# A helical minibinder against YajC

The starting design is an 88-residue minibinder that lays its first two helices across strands and loops of its target, YajC, a subunit of the bacterial Sec translocon accessory complex.

Target sequence: MFKGKRHKEHQAMLSKLAAGDEVVTAGGLLGKVTEVNDSFVTVEIADGVRIKVQRQQISQLVPKGTYKSA

Starting design: MSTIRRIIRIARALIIDLQAFLNIDAKSSGDEETLETIADDLETLARLIRKLRKANGDGDGDSKEIEKLEIQNRQLENIYEELKARSS

Structure prediction before any mutation:
């Protein structure tokens, strides 16, 4: 089942999140991860602007350099 | 895209993330760390909206969009206060 396989791949991506990764949130915010703990992920979305989201709210990883060029 | 419209896009997306956060918390206990995290994001949203009002003045082009953001922010703050009250 494609849905079951995609869910497992998404969960694997979430388990690997680390500071320095660049991500897109469920709300569509592009940013750089500054902190990851068990409950939340802190993402820098602009200079001096950080938000906290739960791991499940990270929709994808993007290539490094994407945040800088955006 | 102008600076004002960039901030509107950021604020709108942050509202979506906060709505998801509050929906997940409604299924969980609403523990102290989760509530503190939501409060931090609400403070960030409030700061963005204040910046929008200062930068926009009373211009007609963006005023209705900023008003919508203010209404949504107030709704989110009300939900947060209800969750906080239940946890105390």
């Amino acid at each position: 089942m494609f849905k079951g396989k995609r869910h497992k791949e998404h969960q694997a991506m979430l388990s690997k999140l680390a500071a320095g990764d660049e991500v897109v949130t469920a709300g569509g915010l592009l940013g750089k991860v500054t902190e990851v703990n068990d409950s939340f992920v802190t993402v820098e979305i602009a200079d001096g602007v950080r938000i906290k989201v739960q791991r499940q709210q990270i929709s994808q990883l993007v290539p490094k350099g994407t945040y800088k060029s955006a | 895209m102008s600076t004002i419209r960039r901030i509107i896009r950021i604020a709108r997306a942050l509202i979506i993330d906060l709505q998801a956060f509050l929906n997940i918390d409604a299924k969980s206990s609403g523990d102290e760390e989760t509530l503190e995290t939501i409060a931090d994001d609400l403070e960030t949203l409030a700061r963005l909206i204040r910046k929008l009002r200062k930068a926009n003045g009373d211009g007609d082009g963006d005023s209705k969009e900023i008003e919508k953001l203010e209404i949504q922010n107030r709704q989110l703050e009300n939900i947060y206060e209800e969750l906080k009250a239940r946890s105390s």

On the binder's helix 1, Ile10, Ala13, Leu14 and Ile16 cover a patch formed by target Gly27, Leu29, Ile45 and Ile51, while binder Asp17 supplies hydrogen bonds. Helix 2 rests against target Phe40, Ile51 and Lys52.

All structures and shifts in binding described here come from computation, with no measurement to confirm them. Each trial is compared with the parent sequence, the best design so far, which changes only when a variant outperforms it. Residues belong to the binder unless marked as the target's.

## The two contact helices

Trial 1. What follows from swapping Asp17 to Tyr and Asp40 to Glu? Asp17 hydrogen-bonds with target Thr25, Gly27 and Gln57, and Asp40 forms a salt bridge with target Lys52.

Result: The pair is predicted to impair binding severely, and no reliable complex emerges. A bulky ring may not fit the aspartate's polar site, though this trial cannot separate the swaps.

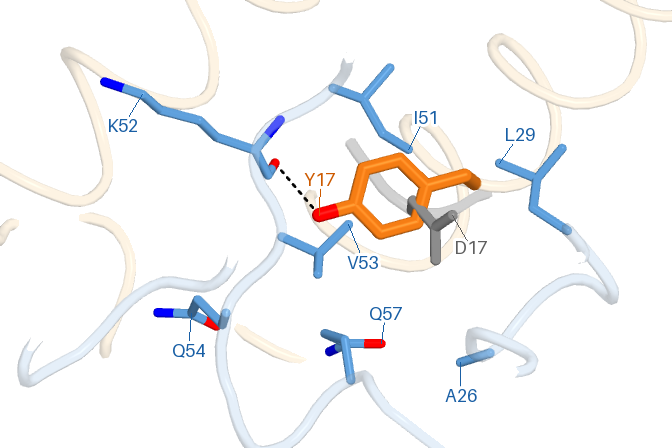
Asp17 to Tyr near target Ala26, Val53 and Gln57, with the old side chain gray, the new one orange and target residues blue. The close-ups each come from a single predicted structure, whose polar contacts are dashed; only those that persist from model to model count as bonds in the text.

Trial 2. Ala13 rests on target Leu29. What does swapping Ala13 to Gly, which removes its methyl group, do?

Result: It is expected to help, and Gly13 enters the parent sequence. Glycine only grazes target Gly27 and Leu29, and Glu33 leaves target Phe40. Perhaps the helix settles more easily against the target loop without a side chain here.

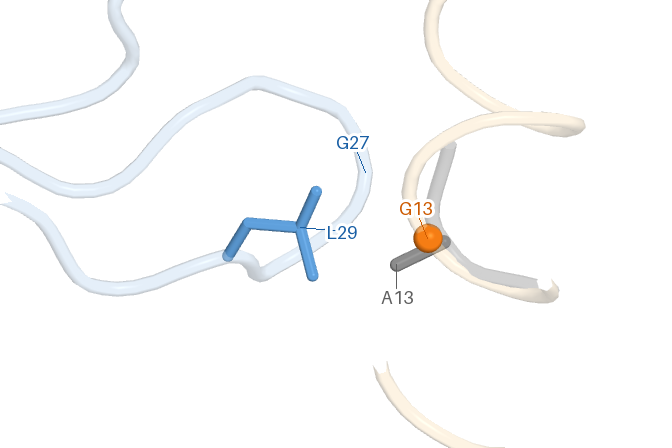
Ala13 to Gly beside target Gly27 and Leu29.

Trial 3. Arg6 just brushes target Ala46. How does a charge reversal, Arg6 to Glu, fare?

Result: Predicted binding is about the same, so Arg6 stays. Glu6 finds no lasting partner, and despite contact shifts around target Ser39 and Phe40, the position seems peripheral.

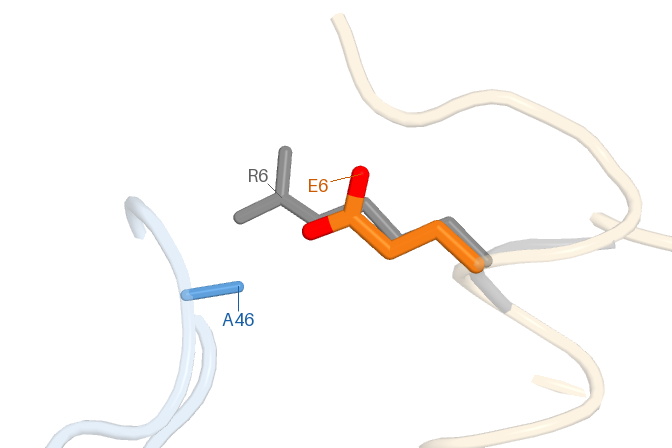
Arg6 to Glu near target Ala46.

Trial 4. In the parent sequence, Glu33 hydrogen-bonds to target Ser39. What about Glu33 to Arg?

Result: The model sees little difference, and the swap is dropped. Arg33 holds no steady contact, suggesting that the hydrogen bond contributes little.

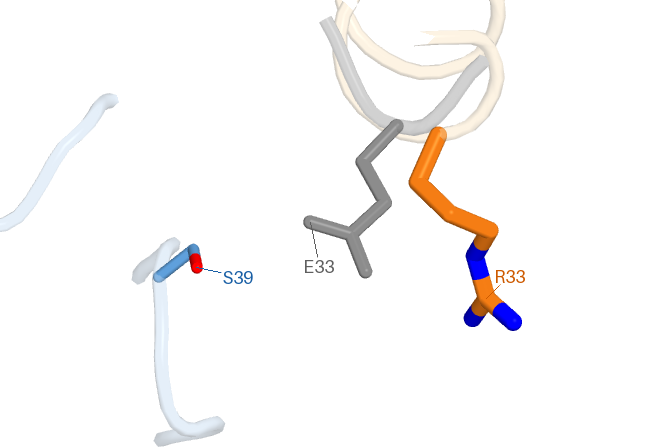
Glu33 to Arg near target Ser39.

Trial 5. Asp17 bonds to target Thr25 and the backbone of target Ala26 and Gly27, while Glu33 meets target Ser39. What comes of Asp17 to Phe with Glu33 to Pro?

Result: By the model, this variant is far less likely to bind, and it has no convincing placement. Phenylalanine cannot replace the side-chain hydrogen bonds, and proline may distort helix 2; either could be responsible.

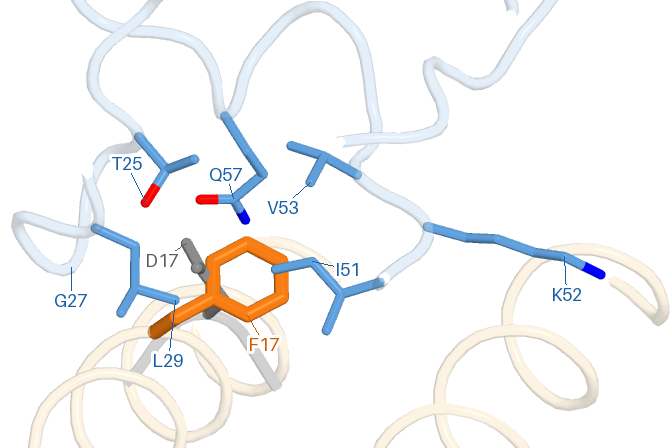
Asp17 to Phe among target Thr25, Gly27, Val53 and Gln57.

## Beside the target's glutamines

Trial 6. Phe21 lies against target Gln54 and Gln57. How does Phe21 to Leu compare?

Result: The swap is predicted to improve binding and is carried forward. Leu21 retains the contact with target Gln57, while Glu33 moves from target Ser39 to target Asn37 and Phe40. A smaller nonpolar side chain may fit this spot more comfortably.

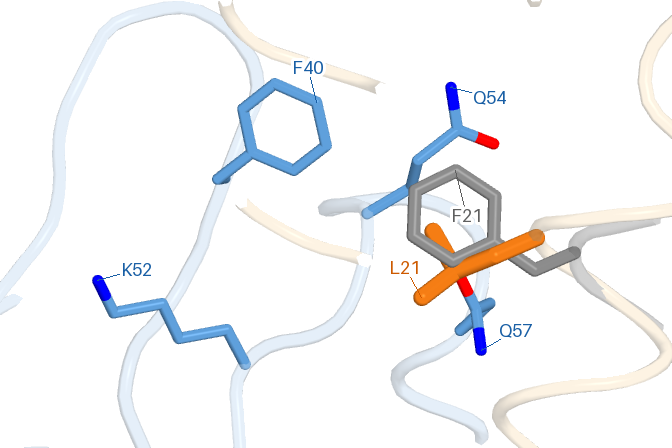
Phe21 to Leu with target Phe40, Lys52, Gln54 and Gln57.

Trial 7. Ile24, one turn along, leans on target Gln54. What happens with Ile24 to Lys?

Result: This is expected to hurt badly, and the binder's position becomes uncertain. A flexible, charged side chain is probably a poor substitute for compact nonpolar packing here.

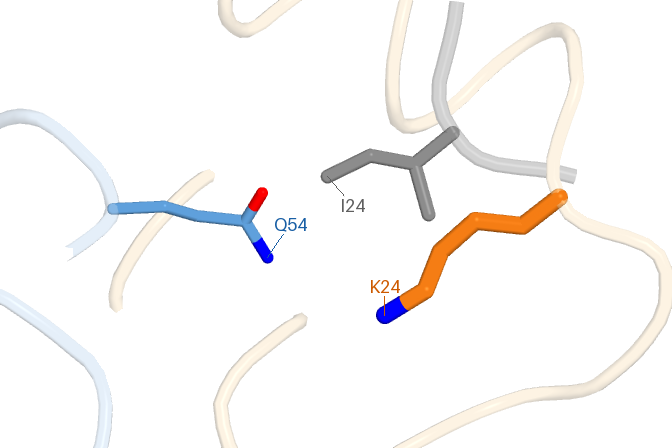
Ile24 to Lys beside target Gln54, with the variant laid onto the parent sequence's pose.

## The target's glycine loop and neighbouring strands

Trial 8. Gly13 skims target Gly27 and Leu29, and Asp41 hydrogen-bonds to the backbone of target Lys52. What do Gly13 to Ser and Asp41 to Ser do together?

Result: They are predicted to impair binding greatly. Ser13 bonds to the backbone of target Gly27 and touches target Gly28 and Leu29, but Ser41 loses the bond that Asp41 made. The Asp40 salt bridge also goes, as does helix 1 packing on target Ile45 and Ile51. The new contacts apparently cannot repay these losses.

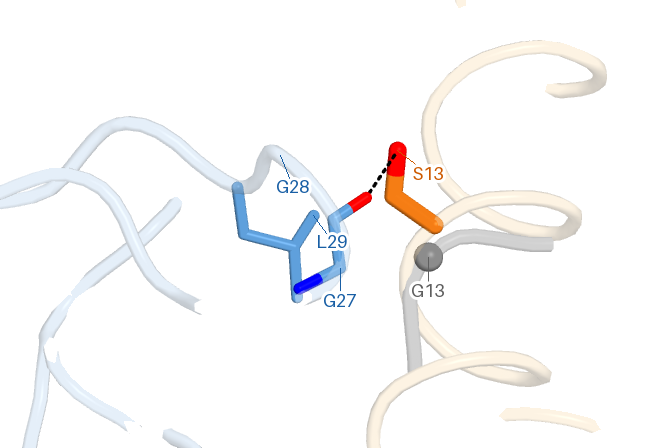
Gly13 to Ser against target Gly27, Gly28 and Leu29.

Trial 9. What if that same light contact with the loop is changed alone, by Gly13 to Trp?

Result: The design is much less likely to bind, by the model. Trp13 covers target Gly27, Gly28 and Leu29, and Ile10 reaches target Leu29, but Ala20 parts from target Gln57. The ring may prop the helix away from its preferred seat.

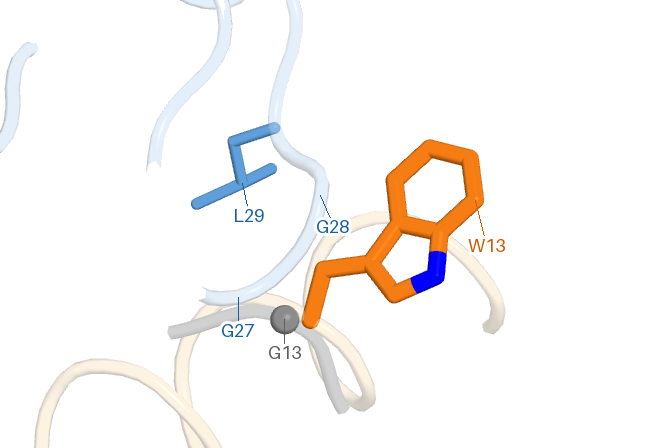
Gly13 to Trp against target Gly27, Gly28 and Leu29.

Trial 10. Asp17 hydrogen-bonds to target Thr25, Gly27 and Gln57; Glu33 bonds to target Asn37 and touches target Phe40. How do Asp17 to Thr and Glu33 to Met fare?

Result: Together they are expected to hurt a great deal. Thr17 keeps the packing on target Val53 and its backbone bond to target Gln57, and Met33 still touches target Phe40, but both lose their side-chain hydrogen bonds. Since position 33 tolerated arginine, Thr17 is the likelier cause.

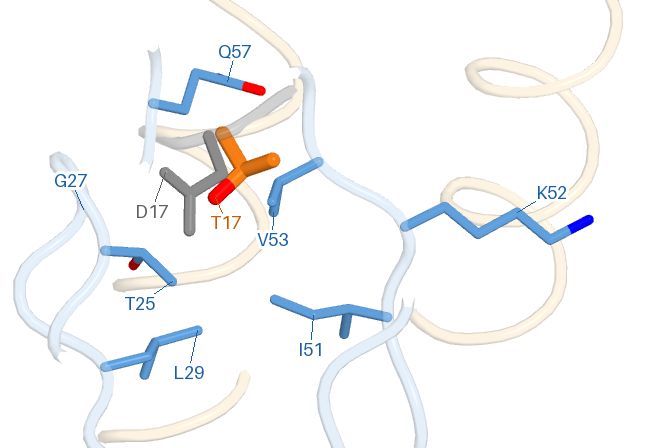
Asp17 to Thr among target Thr25, Gly27, Val53 and Gln57.

Trial 11. Asp17 holds that same network, while Thr44 scarcely reaches target Val49 and Arg50. What about Asp17 to Ser with Thr44 to Trp?

Result: Binding is predicted to be sharply impaired, with no dependable arrangement of the two chains. Serine may be too short for the network, or tryptophan may crowd the strand.

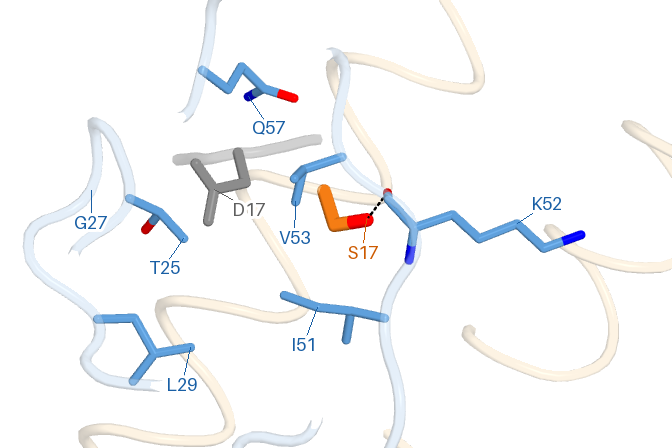
Asp17 to Ser near target Thr25, Gly27 and Gln57.

Trial 12. Asp40 lies against target Lys52 and pairs with its charge. What does Asp40 to Glu do by itself?

Result: It is expected neither to help nor to hurt, and Asp40 remains. Glu40 preserves the salt bridge, so either length seems acceptable. This points to Tyr17 as the problem in trial 1.

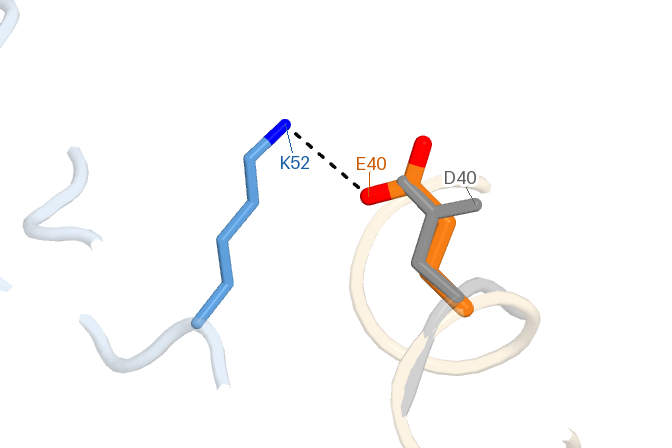
Asp40 to Glu beside target Lys52.

Trial 13. With Asp17 bonded to target Thr25, Gly27 and Gln57, and Glu33 to target Asn37, what follows from Asp17 to Pro and Glu33 to Ser?

Result: The model makes binding far less likely and cannot place the binder with confidence. Proline removes the carboxylate and may also kink helix 1, although its effect is not isolated.

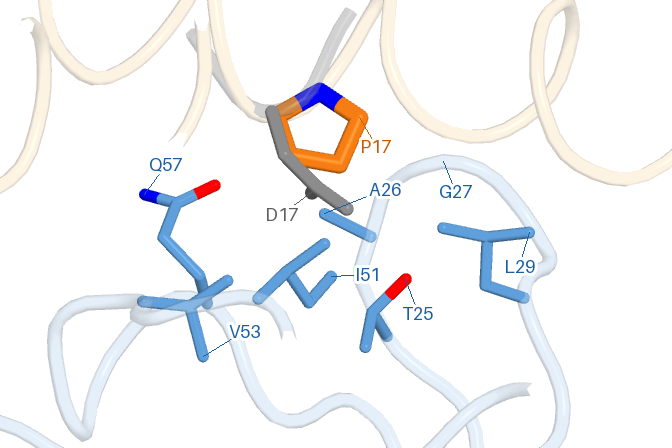
Asp17 to Pro near target Thr25, Ala26, Gly27 and Gln57.

## Helix 2 along the target's strands

Trial 14. Asp41 bonds to the backbone of target Lys52, whereas Ser63, on helix 3, has no stable target contact. What do Asp41 to Ser and Ser63 to Asp bring?

Result: The combination is expected to hurt severely. Ser41 only brushes target Lys52, and Asp63 stays unengaged. The lost backbone bond is the more plausible cause, echoing trial 8.

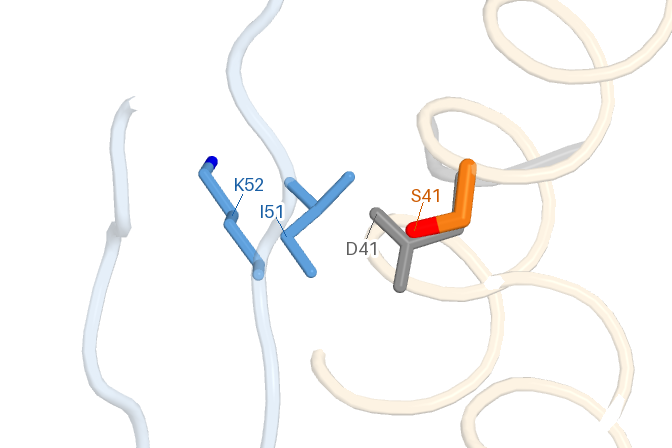
Asp41 to Ser beside target Ile51 and Lys52.

Trial 15. Asp25 has no regular target partner, and Thr37 sits against target Phe40 and Lys52. How do Asp25 to Gly and Thr37 to Val compare?

Result: They are predicted to improve binding, and both join the parent sequence. Neither position changes partners, so the contacts do not explain the gain. Valine may better suit the aromatic ring and the lysine's hydrocarbon stem, but Gly25 could also contribute.

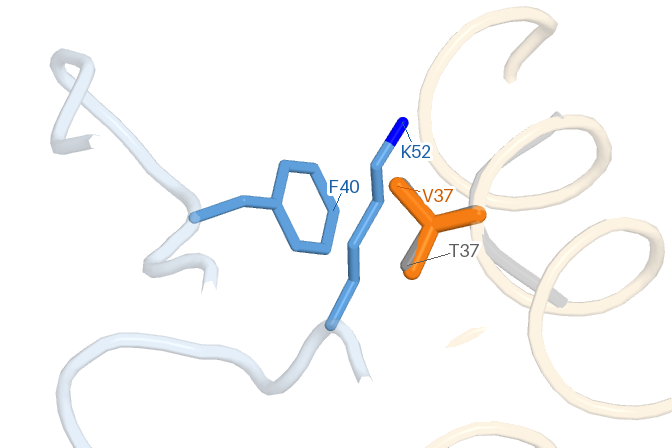
Thr37 to Val against target Phe40 and Lys52.

Trial 16. Thr44 lightly touches target Val49, Arg50 and Ile51. What does Thr44 to Val do?

Result: Predicted binding hardly moves, so Thr44 is kept. Val44 makes the same faint contacts, and Leu48 loses its packing on target Val49. Position 44 may be too little buried to reward a nonpolar group.

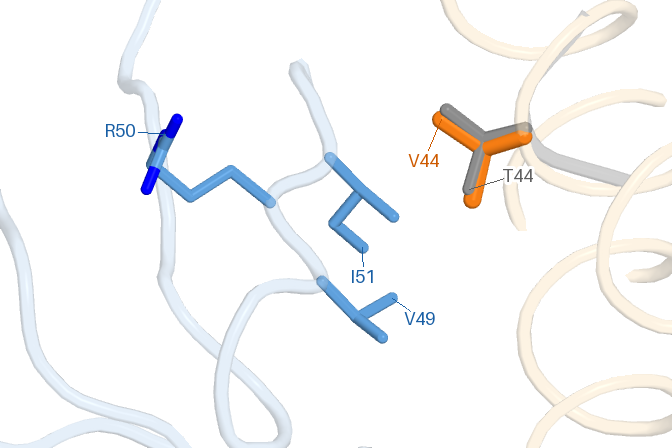
Thr44 to Val near target Val49, Arg50 and Ile51.

## The polar site around target Thr25

Trial 17. Asp17 touches target Val53 amid its bonds to target Thr25, Gly27 and Gln57. What happens with Asp17 to Arg alone?

Result: The swap is predicted to impair binding heavily, leaving no trustworthy pose. Like the other replacements here, it suggests that the site needs aspartate's short, negatively charged hydrogen-bond acceptor.

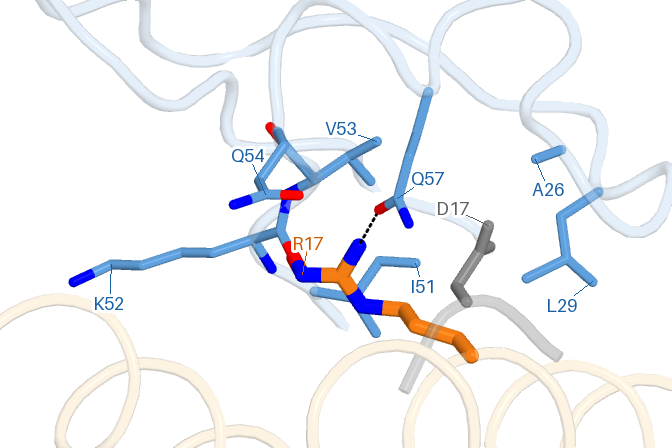
Asp17 to Arg near target Ala26, Val53 and Gln57.

## The whole interface

The best design carries Ala13 to Gly, Phe21 to Leu, Asp25 to Gly and Thr37 to Val. Its interface is confidently modelled, and it is predicted to be far more likely to bind than the start.

Final design: MSTIRRIIRIARGLIIDLQALLNIGAKSSGDEETLEVIADDLETLARLIRKLRKANGDGDGDSKEIEKLEIQNRQLENIYEELKARSS

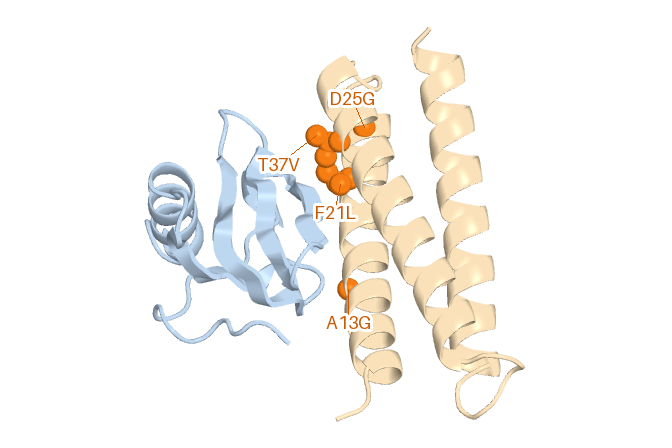
The final complex, with the target pale blue, the binder pale orange and side chains that differ from the start as orange spheres.

The predictions favor a binder with two polar anchors: Asp17, facing target Thr25, Gly27 and Gln57, and probably Asp41, facing the backbone of target Lys52, though Asp41 is only ever replaced alongside another swap. Either acidic residue at position 40 can pair with that lysine.

Nonpolar side chains surround these anchors. Ile10, Leu14 and Ile16 meet target Ile45, Ile51 and Gly27; Ala20, Leu21 and Ile24 line the target's glutamines; and Leu48 covers target Val49. Val37, favored together with Gly25, rests on target Phe40 and Lys52. Smaller residues are preferred at two spots, glycine at 13 and leucine over phenylalanine at 21, while the single swaps at 6, 33 and 44 make little difference. The predictions argue against bulk at 13, lysine at 24 and giving up either anchor's hydrogen bonds.